Researcher: The surface this binder covers is mostly loops, bordered by short stretches of helix and strand, on bacterial free methionine-R-sulfoxide reductase.

The target sequence is: MFTQQQYEGTLQENYDLLCRQLDALLEDEPNVMANLANASALLNQFLDRTNWVGFYVMDGEDELVLGPFQGLPACVRIALGKGVCGTAAQTRQTQLVEDVHAFPGHIACDAASRSEVVVPIIVEDRVFGVLDIDSPELARFTEEDARGLEKFVEVLVKHLG

The starting design, a 68-residue minibinder, is: RADDLTEEERVERARRYLASLRRRVREHGVPVDAAVEQARLTYRLAAENGLERPPALDWEGVREYLAQ

The predicted pose of the binder on its target:
């Protein structure tokens, strides 16, 4: 019933299709939790060789709290500026990390994770949270993945506001 | 804790991190200035949050390294 056969184009073409699927999936649903849950499930289906796909959401002004995800249990709270997720939220810049063990200030939530990409989610000029994706492989995510995931987040934001 | 690292360990961690940034510059067209700024900001945040003290870095030397 899935999912690899559906994504038979170039990586850019596959991300474009994924973004259209997300937009349709979230259509007419105002509930943030539902939309994040379905977004994490759709994205986890699309990606391979990952061990965690999910969200952290701002709780107050100085930390992220665990949102919907696919994977093993995770850190519940992450302070802004700390670790890959906290750095992405603080800097408002996508963090594309080839080796998490070399990332300055890395905080290990799962010992199996070796590479990571984190995309900040900005709604109306404020940090809503982050999309966080881990892999047990070094350098799993490329610049093209980062740009595709940024487009995915742009679509998601249309349904959060 | 990261602030218990020897200077040699800090240098080795920095070497690994900067090598990954250089691959992004060389192989994926990331601008050198953006890579330098990302490294500077990342180390600043790690230090400010008590997670990791950077090694003594010559940022002009880092720029030259990332450009190669």

How do they meet?

Modeller: The binder's first helix runs past the target's acidic Glu98, Asp99 and Glu143. Its second helix and the following loop reach the target's Gly81 and Lys82, and both helices meet the target's Phe103 and Pro104. Nothing here is measured: every structure and effect on binding is a model's prediction.

Researcher: Taking each variant against the best design so far, is there any binding benefit from valine 30 to alanine with leucine 45 to alanine?

Modeller: None; the pair is a predicted liability. In the binder's second helix, Leu45 rests against the target's Thr87 and Gln90, whereas alanine only grazes Gly81 and Gln90. Binder loop position 30 brushes the target's Glu143 either way. Lost packing at 45 seems the likelier cause, though neither change is isolated.

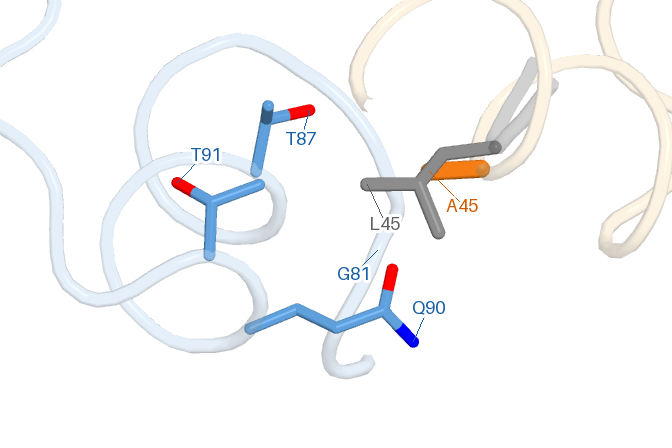
Leucine 45 to alanine, with the old side chain gray, the new one orange, and target Gly81, Thr87, Gln90 and Thr91 blue. Each close-up shows one of several predicted models, with close polar atoms joined by dashes; the text goes by what most predictions agree on, which may be fewer bonds.

Researcher: What is your verdict on tyrosine 17 to glutamate with alanine 46 to valine: help, hindrance or neither?

Modeller: A large predicted hindrance. The binder's Tyr17, in the first helix, covers the target's Ala102, Phe103 and Pro104, and Ala46 meets that proline from the second. The variant has no reliable placement. Charge on a nonpolar patch, crowding by valine, or both could be responsible.

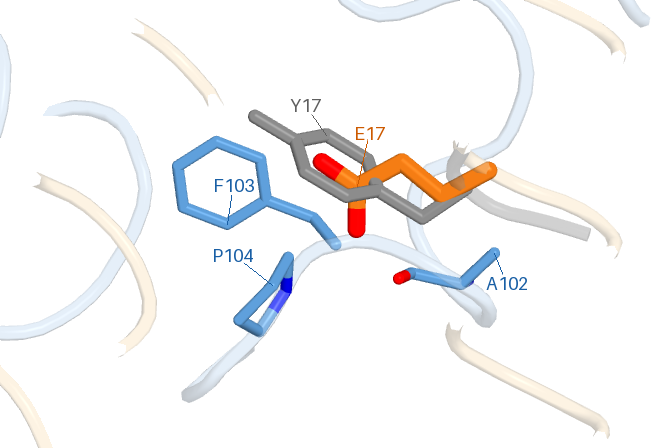
Tyrosine 17 to glutamate, laid onto the earlier design's pose beside target Ala102, Phe103 and Pro104.

Researcher: Is alanine 56 to proline tolerated without loss of affinity?

Modeller: Yes, with predicted affinity about unchanged. Neither residue makes lasting contact with the target, and this binder loop apparently accepts proline's stiffer backbone. The change is not kept.

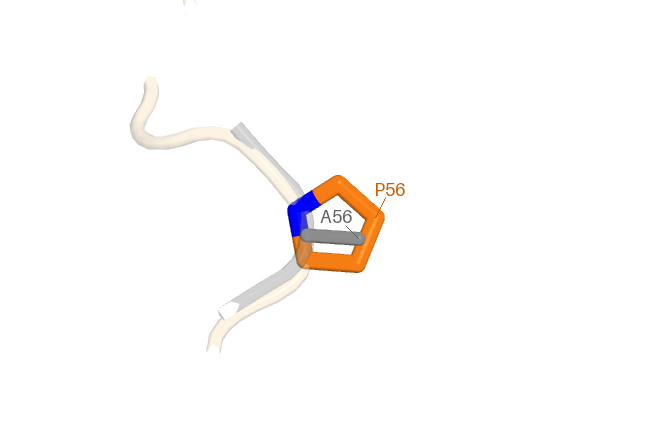
Alanine 56 to proline, with no target residue close enough to draw.

Researcher: True or false: arginine 23 to tyrosine would boost affinity.

Modeller: False; predicted affinity falls sharply. Arg23, in the binder's first helix, forms a salt bridge with the target's Glu98. With tyrosine, no dependable binding arrangement emerges, plausibly because a bulky, neutral ring is a poor substitute for a flexible positive charge.

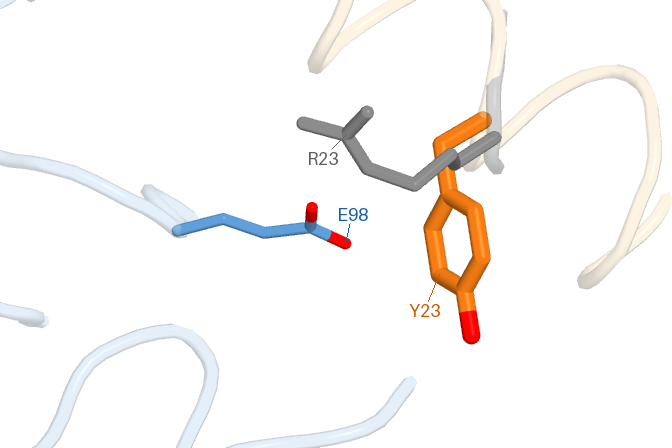
Arginine 23 to tyrosine beside target Glu98.

Researcher: Any benefit from tyrosine 17 to serine?

Modeller: None; it is a severe liability in the prediction, and the binder's position becomes uncertain. Serine keeps a hydroxyl but lacks the ring, which suggests that broad coverage of the target's Ala102, Phe103 and Pro104 is what matters.

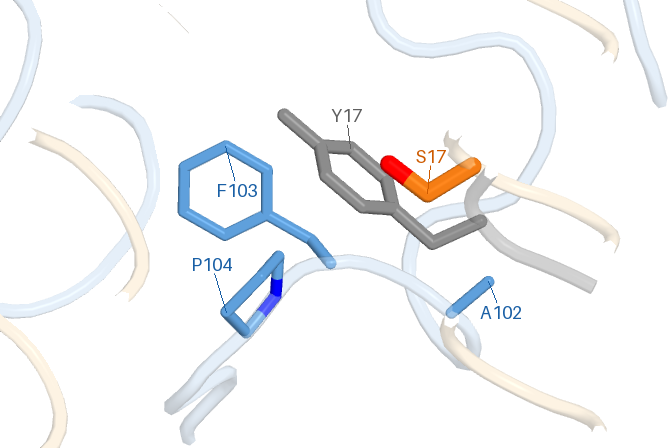
Tyrosine 17 to serine near target Ala102, Phe103 and Pro104.

Researcher: Does tyrosine 43 to leucine help, hinder or do neither?

Modeller: It hinders predicted binding. Both side chains reach the target's Pro104 from the binder's second helix, so the contacts do not explain the loss. Aromatic faces often stack well on proline, which leucine may not reproduce.

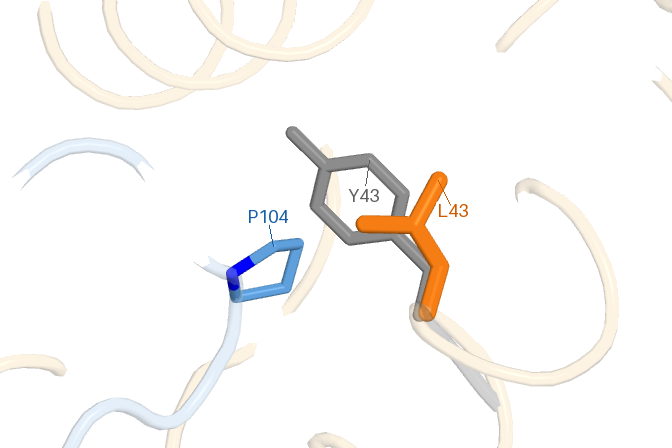
Tyrosine 43 to leucine beside target Pro104.

Researcher: Can the binder take leucine 45 to isoleucine without losing affinity?

Modeller: Yes, modelled affinity stays about level. Isoleucine still meets the target's Gln90 and trades Thr87 for Gly81, against which the binder's Asn49 now also settles. A similarly sized hydrophobic group seems sufficient, but with no gain, leucine stays.

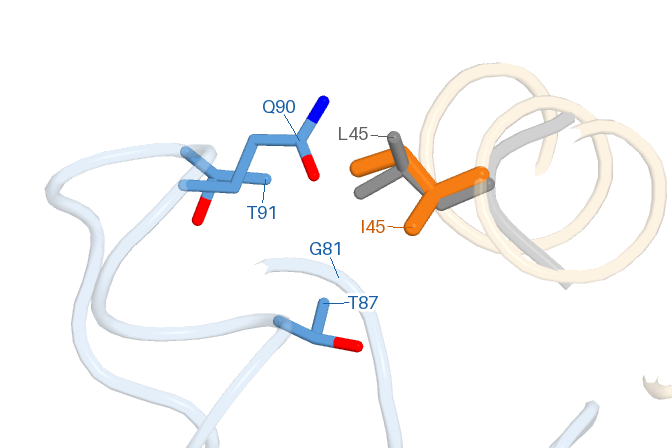
Leucine 45 to isoleucine among target Gly81, Thr87, Gln90 and Thr91.

Researcher: True or false: arginine 16 to histidine with arginine 24 to histidine would raise affinity.

Modeller: False; expected affinity drops steeply. In the binder's first helix, Arg16 pairs with the target's Asp99 and touches Ala102, while Arg24 pairs with Glu143 and lies against Leu96. The variant cannot be placed with confidence. Shorter, mostly neutral histidines probably cannot sustain those salt bridges, but the two effects are not separated.

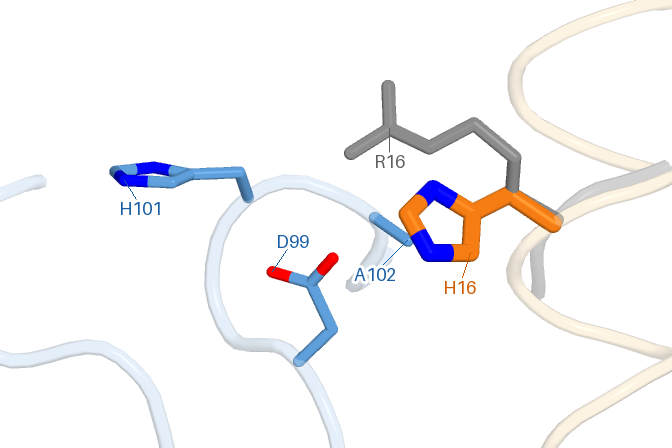
Arginine 16 to histidine near target Asp99, His101 and Ala102.

Researcher: Is anything gained from histidine 28 to arginine with alanine 46 to glutamine?

Modeller: No, predicted binding is weaker. Arg28, in the binder's first helix, keeps histidine's contact with the target's Glu143 and adds salt bridges to it and Glu150. Binder Gln46 hydrogen bonds to the target's Thr87 and the backbone of Gly81 and Gly83, and touches Pro104 and Gly105. However, binder Tyr17 loses the target's Ala102. Accommodating glutamine may cost more than the new bonds repay, though either change could be responsible.

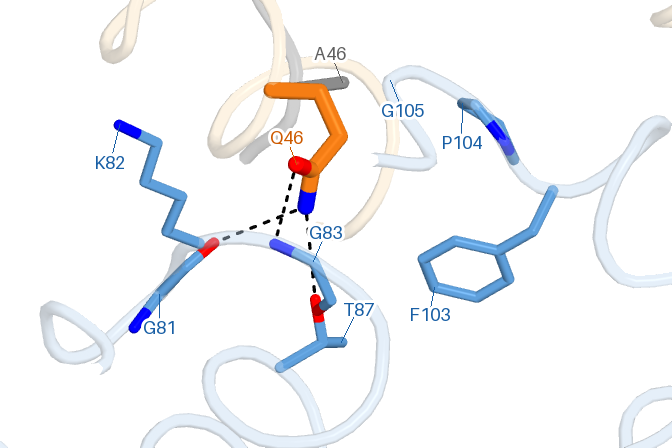
Alanine 46 to glutamine among target Gly81, Gly83, Thr87, Pro104 and Gly105.

Researcher: Your verdict on arginine 16 to histidine with arginine 23 to serine?

Modeller: A predicted hindrance. The binder's His16 touches the target's Asp99 and Ala102 without a salt bridge, and Ser23 no longer reaches Glu98. The loss is milder than with tyrosine at 23, so that ring may have cost more than the charge alone.

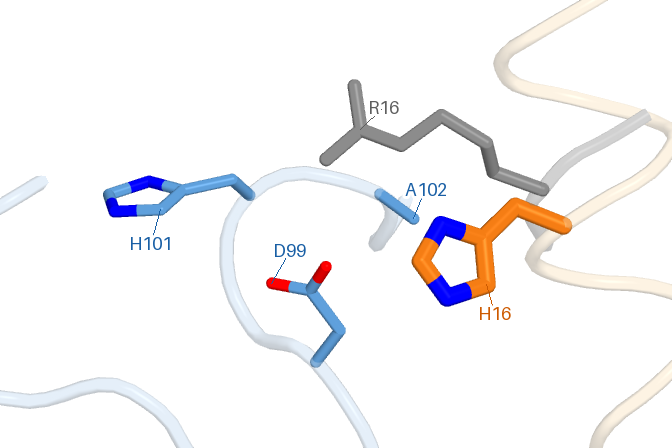
Arginine 16 to histidine beside target Asp99, His101 and Ala102.

Researcher: Is threonine 42 to leucine tolerated?

Modeller: No, computed affinity is lost. This second-helix position still meets the target's Phe103 and Pro104, but the binder's Arg13 loses its hydrogen bond to the Phe103 backbone. Binder Leu41 and Leu45 also part from the target's Thr91 and Thr87, respectively. The larger side chain may wedge the surfaces apart.

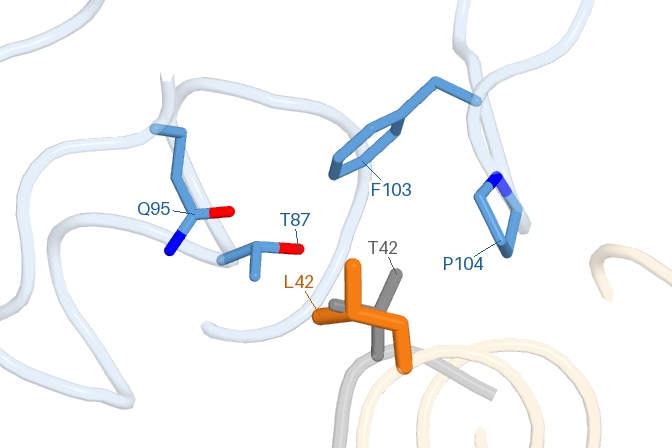
Threonine 42 to leucine among target Thr87, Gln95, Phe103 and Pro104.

Researcher: True or false: asparagine 49 to leucine would strengthen binding.

Modeller: False; modelled binding weakens. Asn49, in the binder's second helix, hydrogen bonds to the target's Gly81 backbone and leans on Lys82. Leucine touches both, but its side chain cannot make that bond, a likely cost. The bond from binder Arg13 to target Phe103 also disappears.

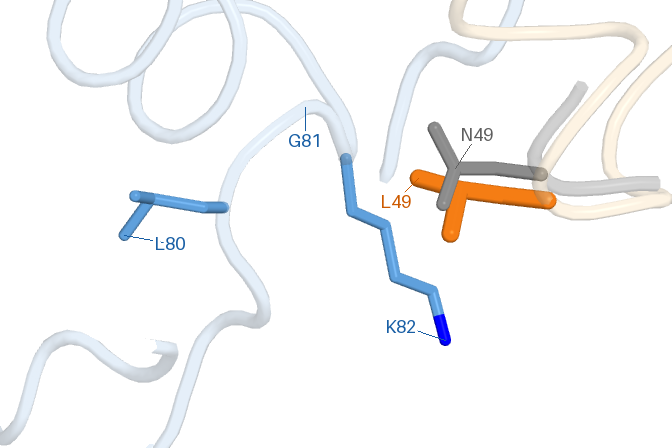
Asparagine 49 to leucine near target Leu80, Gly81 and Lys82.

Researcher: Any binding benefit from arginine 16 to glutamine with tyrosine 17 to glutamine?

Modeller: None; together they are a major predicted liability, leaving no trustworthy arrangement to inspect. Removing the ring from the target's Phe103 and Pro104 could suffice, as serine at 17 suggests, but the share of each change is unknown.

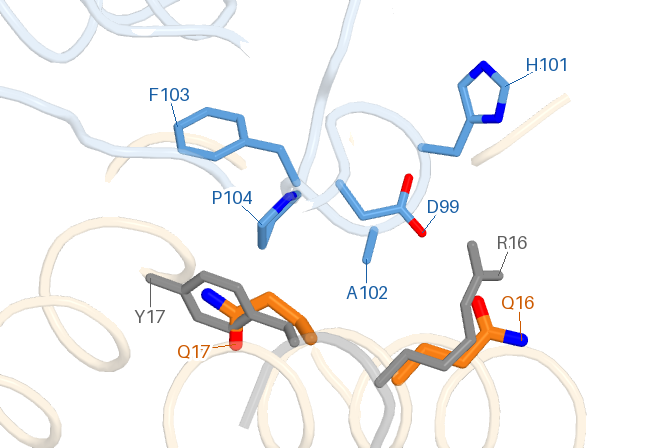
Arginine 16 and tyrosine 17, each changed to glutamine, near target Asp99, His101, Ala102, Phe103 and Pro104.

Researcher: Help, hindrance or neither: threonine 42 to isoleucine with tyrosine 43 to valine?

Modeller: A large hindrance, as modelled. Both original residues sit against the target's Pro104, with Thr42 also meeting Phe103, and the variant's placement is unclear. Adding bulk at 42 while removing the ring at 43 may spoil the fit around that loop.

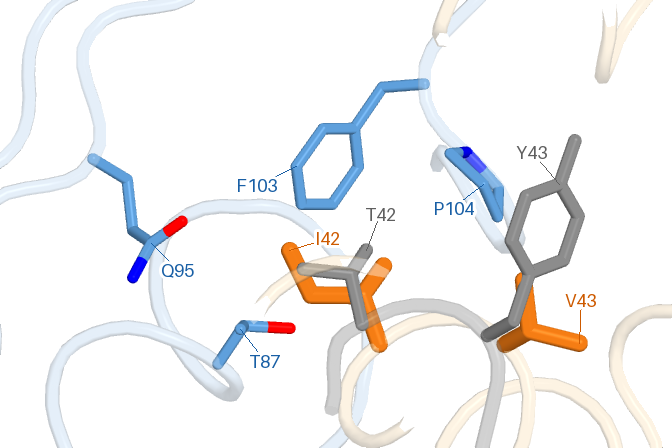
Threonine 42 to isoleucine and tyrosine 43 to valine near target Thr87, Gln95, Phe103 and Pro104.

Researcher: Does affinity survive arginine 16 to leucine?

Modeller: Yes, it is predicted to stay about the same. Leucine gives up the salt bridge to the target's Asp99 and only skims Ala102, so that bridge appears dispensable. This hints that the partner changes drove the earlier losses involving position 16. The starting design remains the best design so far.

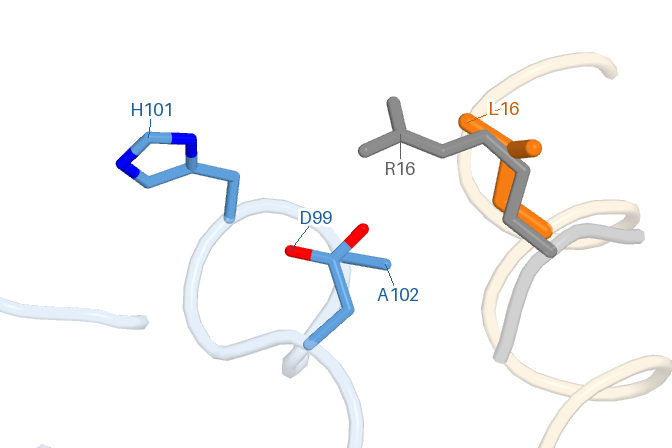
Arginine 16 to leucine near target Asp99, His101 and Ala102.

Researcher: True or false: glutamine 38 to leucine would boost affinity.

Modeller: False; computed affinity falls a long way. Gln38, in the binder's second helix, just brushes the target's Gln95, and leucine brushes Gln93 and Gln95. Such light contacts do not explain the drop, though a nonpolar group may suit these polar neighbours poorly.

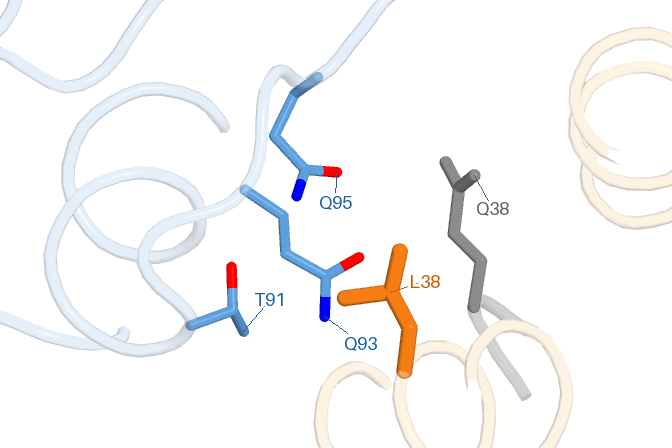
Glutamine 38 to leucine beside target Thr91, Gln93 and Gln95.

Researcher: Any benefit from alanine 19 to glycine with leucine 41 to alanine?

Modeller: Yes, a predicted benefit, and both changes carry forward into the best design so far. Position 19, in the binder's first helix, has no persistent target contact either way. In the second helix, Leu41 rests on the target's Thr91, which alanine scarcely reaches. The contacts do not explain the gain, and neither change can take sole credit.

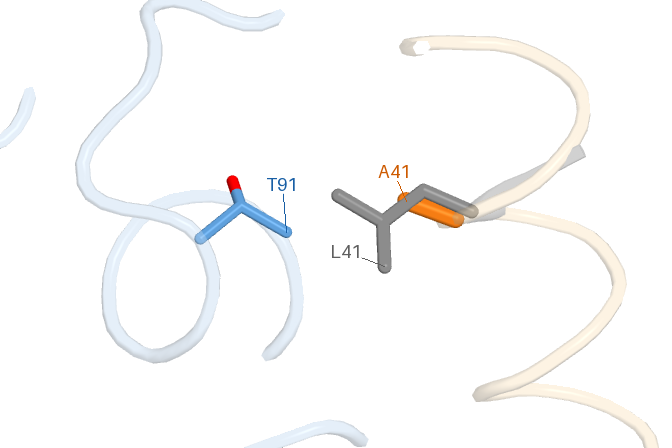
Leucine 41 to alanine beside target Thr91.

Researcher: On that design, what is your verdict on alanine 46 to glutamate?

Modeller: A strong predicted hindrance. The binder's Ala46 tucks against the target's Pro104, and with glutamate no convincing complex emerges. Burying a longer, charged side chain there is probably costly, so alanine stays.

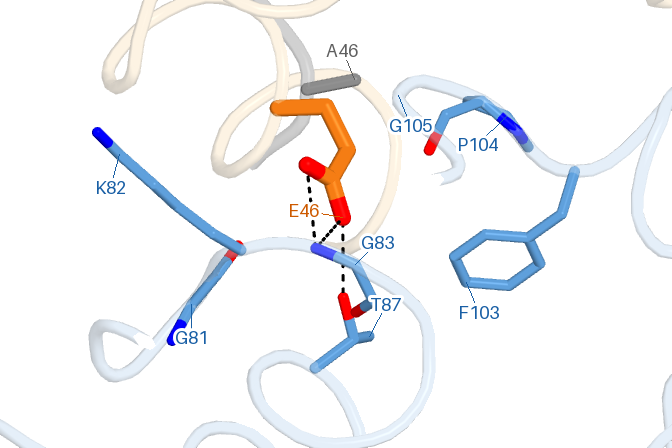
Alanine 46 to glutamate among target Gly81, Gly83, Thr87, Phe103 and Pro104.

Researcher: Is alanine 35 to methionine tolerated without loss of affinity?

Modeller: Yes, and predicted affinity even improves, so the change is kept. Neither residue at this second-helix position holds a contact with the target, leaving the gain unexplained. An effect on the binder's own packing is possible.

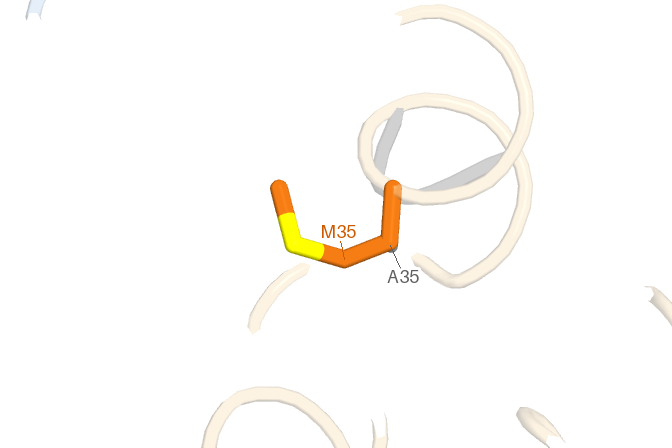
Alanine 35 to methionine, with no target residue near enough to draw.

Researcher: Which design is best overall?

Modeller: The one combining alanine 19 to glycine, alanine 35 to methionine and leucine 41 to alanine. It is predicted to bind far better than the start, with a confidently modelled interface.

Its sequence is: RADDLTEEERVERARRYLGSLRRRVREHGVPVDAMVEQARATYRLAAENGLERPPALDWEGVREYLAQ

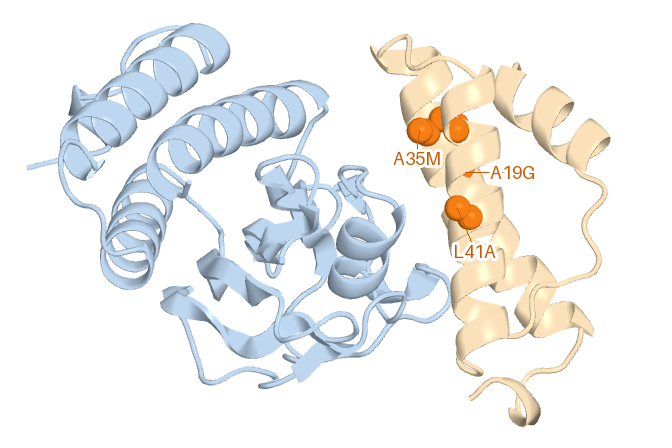
The final complex, with the target pale blue, the binder pale orange, and side chains that differ from the start as orange spheres.

Researcher: What does this target want from a binder?

Modeller: The predictions favor a close fit around the target's Phe103 and Pro104, using aromatic rings at binder positions 17 and 43, a compact threonine at 42 and alanine at 46. Position 45 takes leucine or isoleucine against the target's Gln90.

Around that core, they favor polar partners: binder Arg23 for target Glu98, Asn49 for the target's Gly81 backbone, and Gln38, which hydrogen bonds to target Gln95 in the final design. Binder Arg24 probably matters opposite Glu143, though it is never changed alone, whereas Arg16 can give way to leucine. The binder's Arg13 and Glu52 also bond to the target's backbone, but no variant changes them.

The predicted gains come from positions with little or no target contact in the final design. The changes to avoid are removing those aromatic rings, adding bulk at 42, adding bulk or charge at 46, and replacing the polar partners at 23, 38 or 49 with more hydrophobic side chains.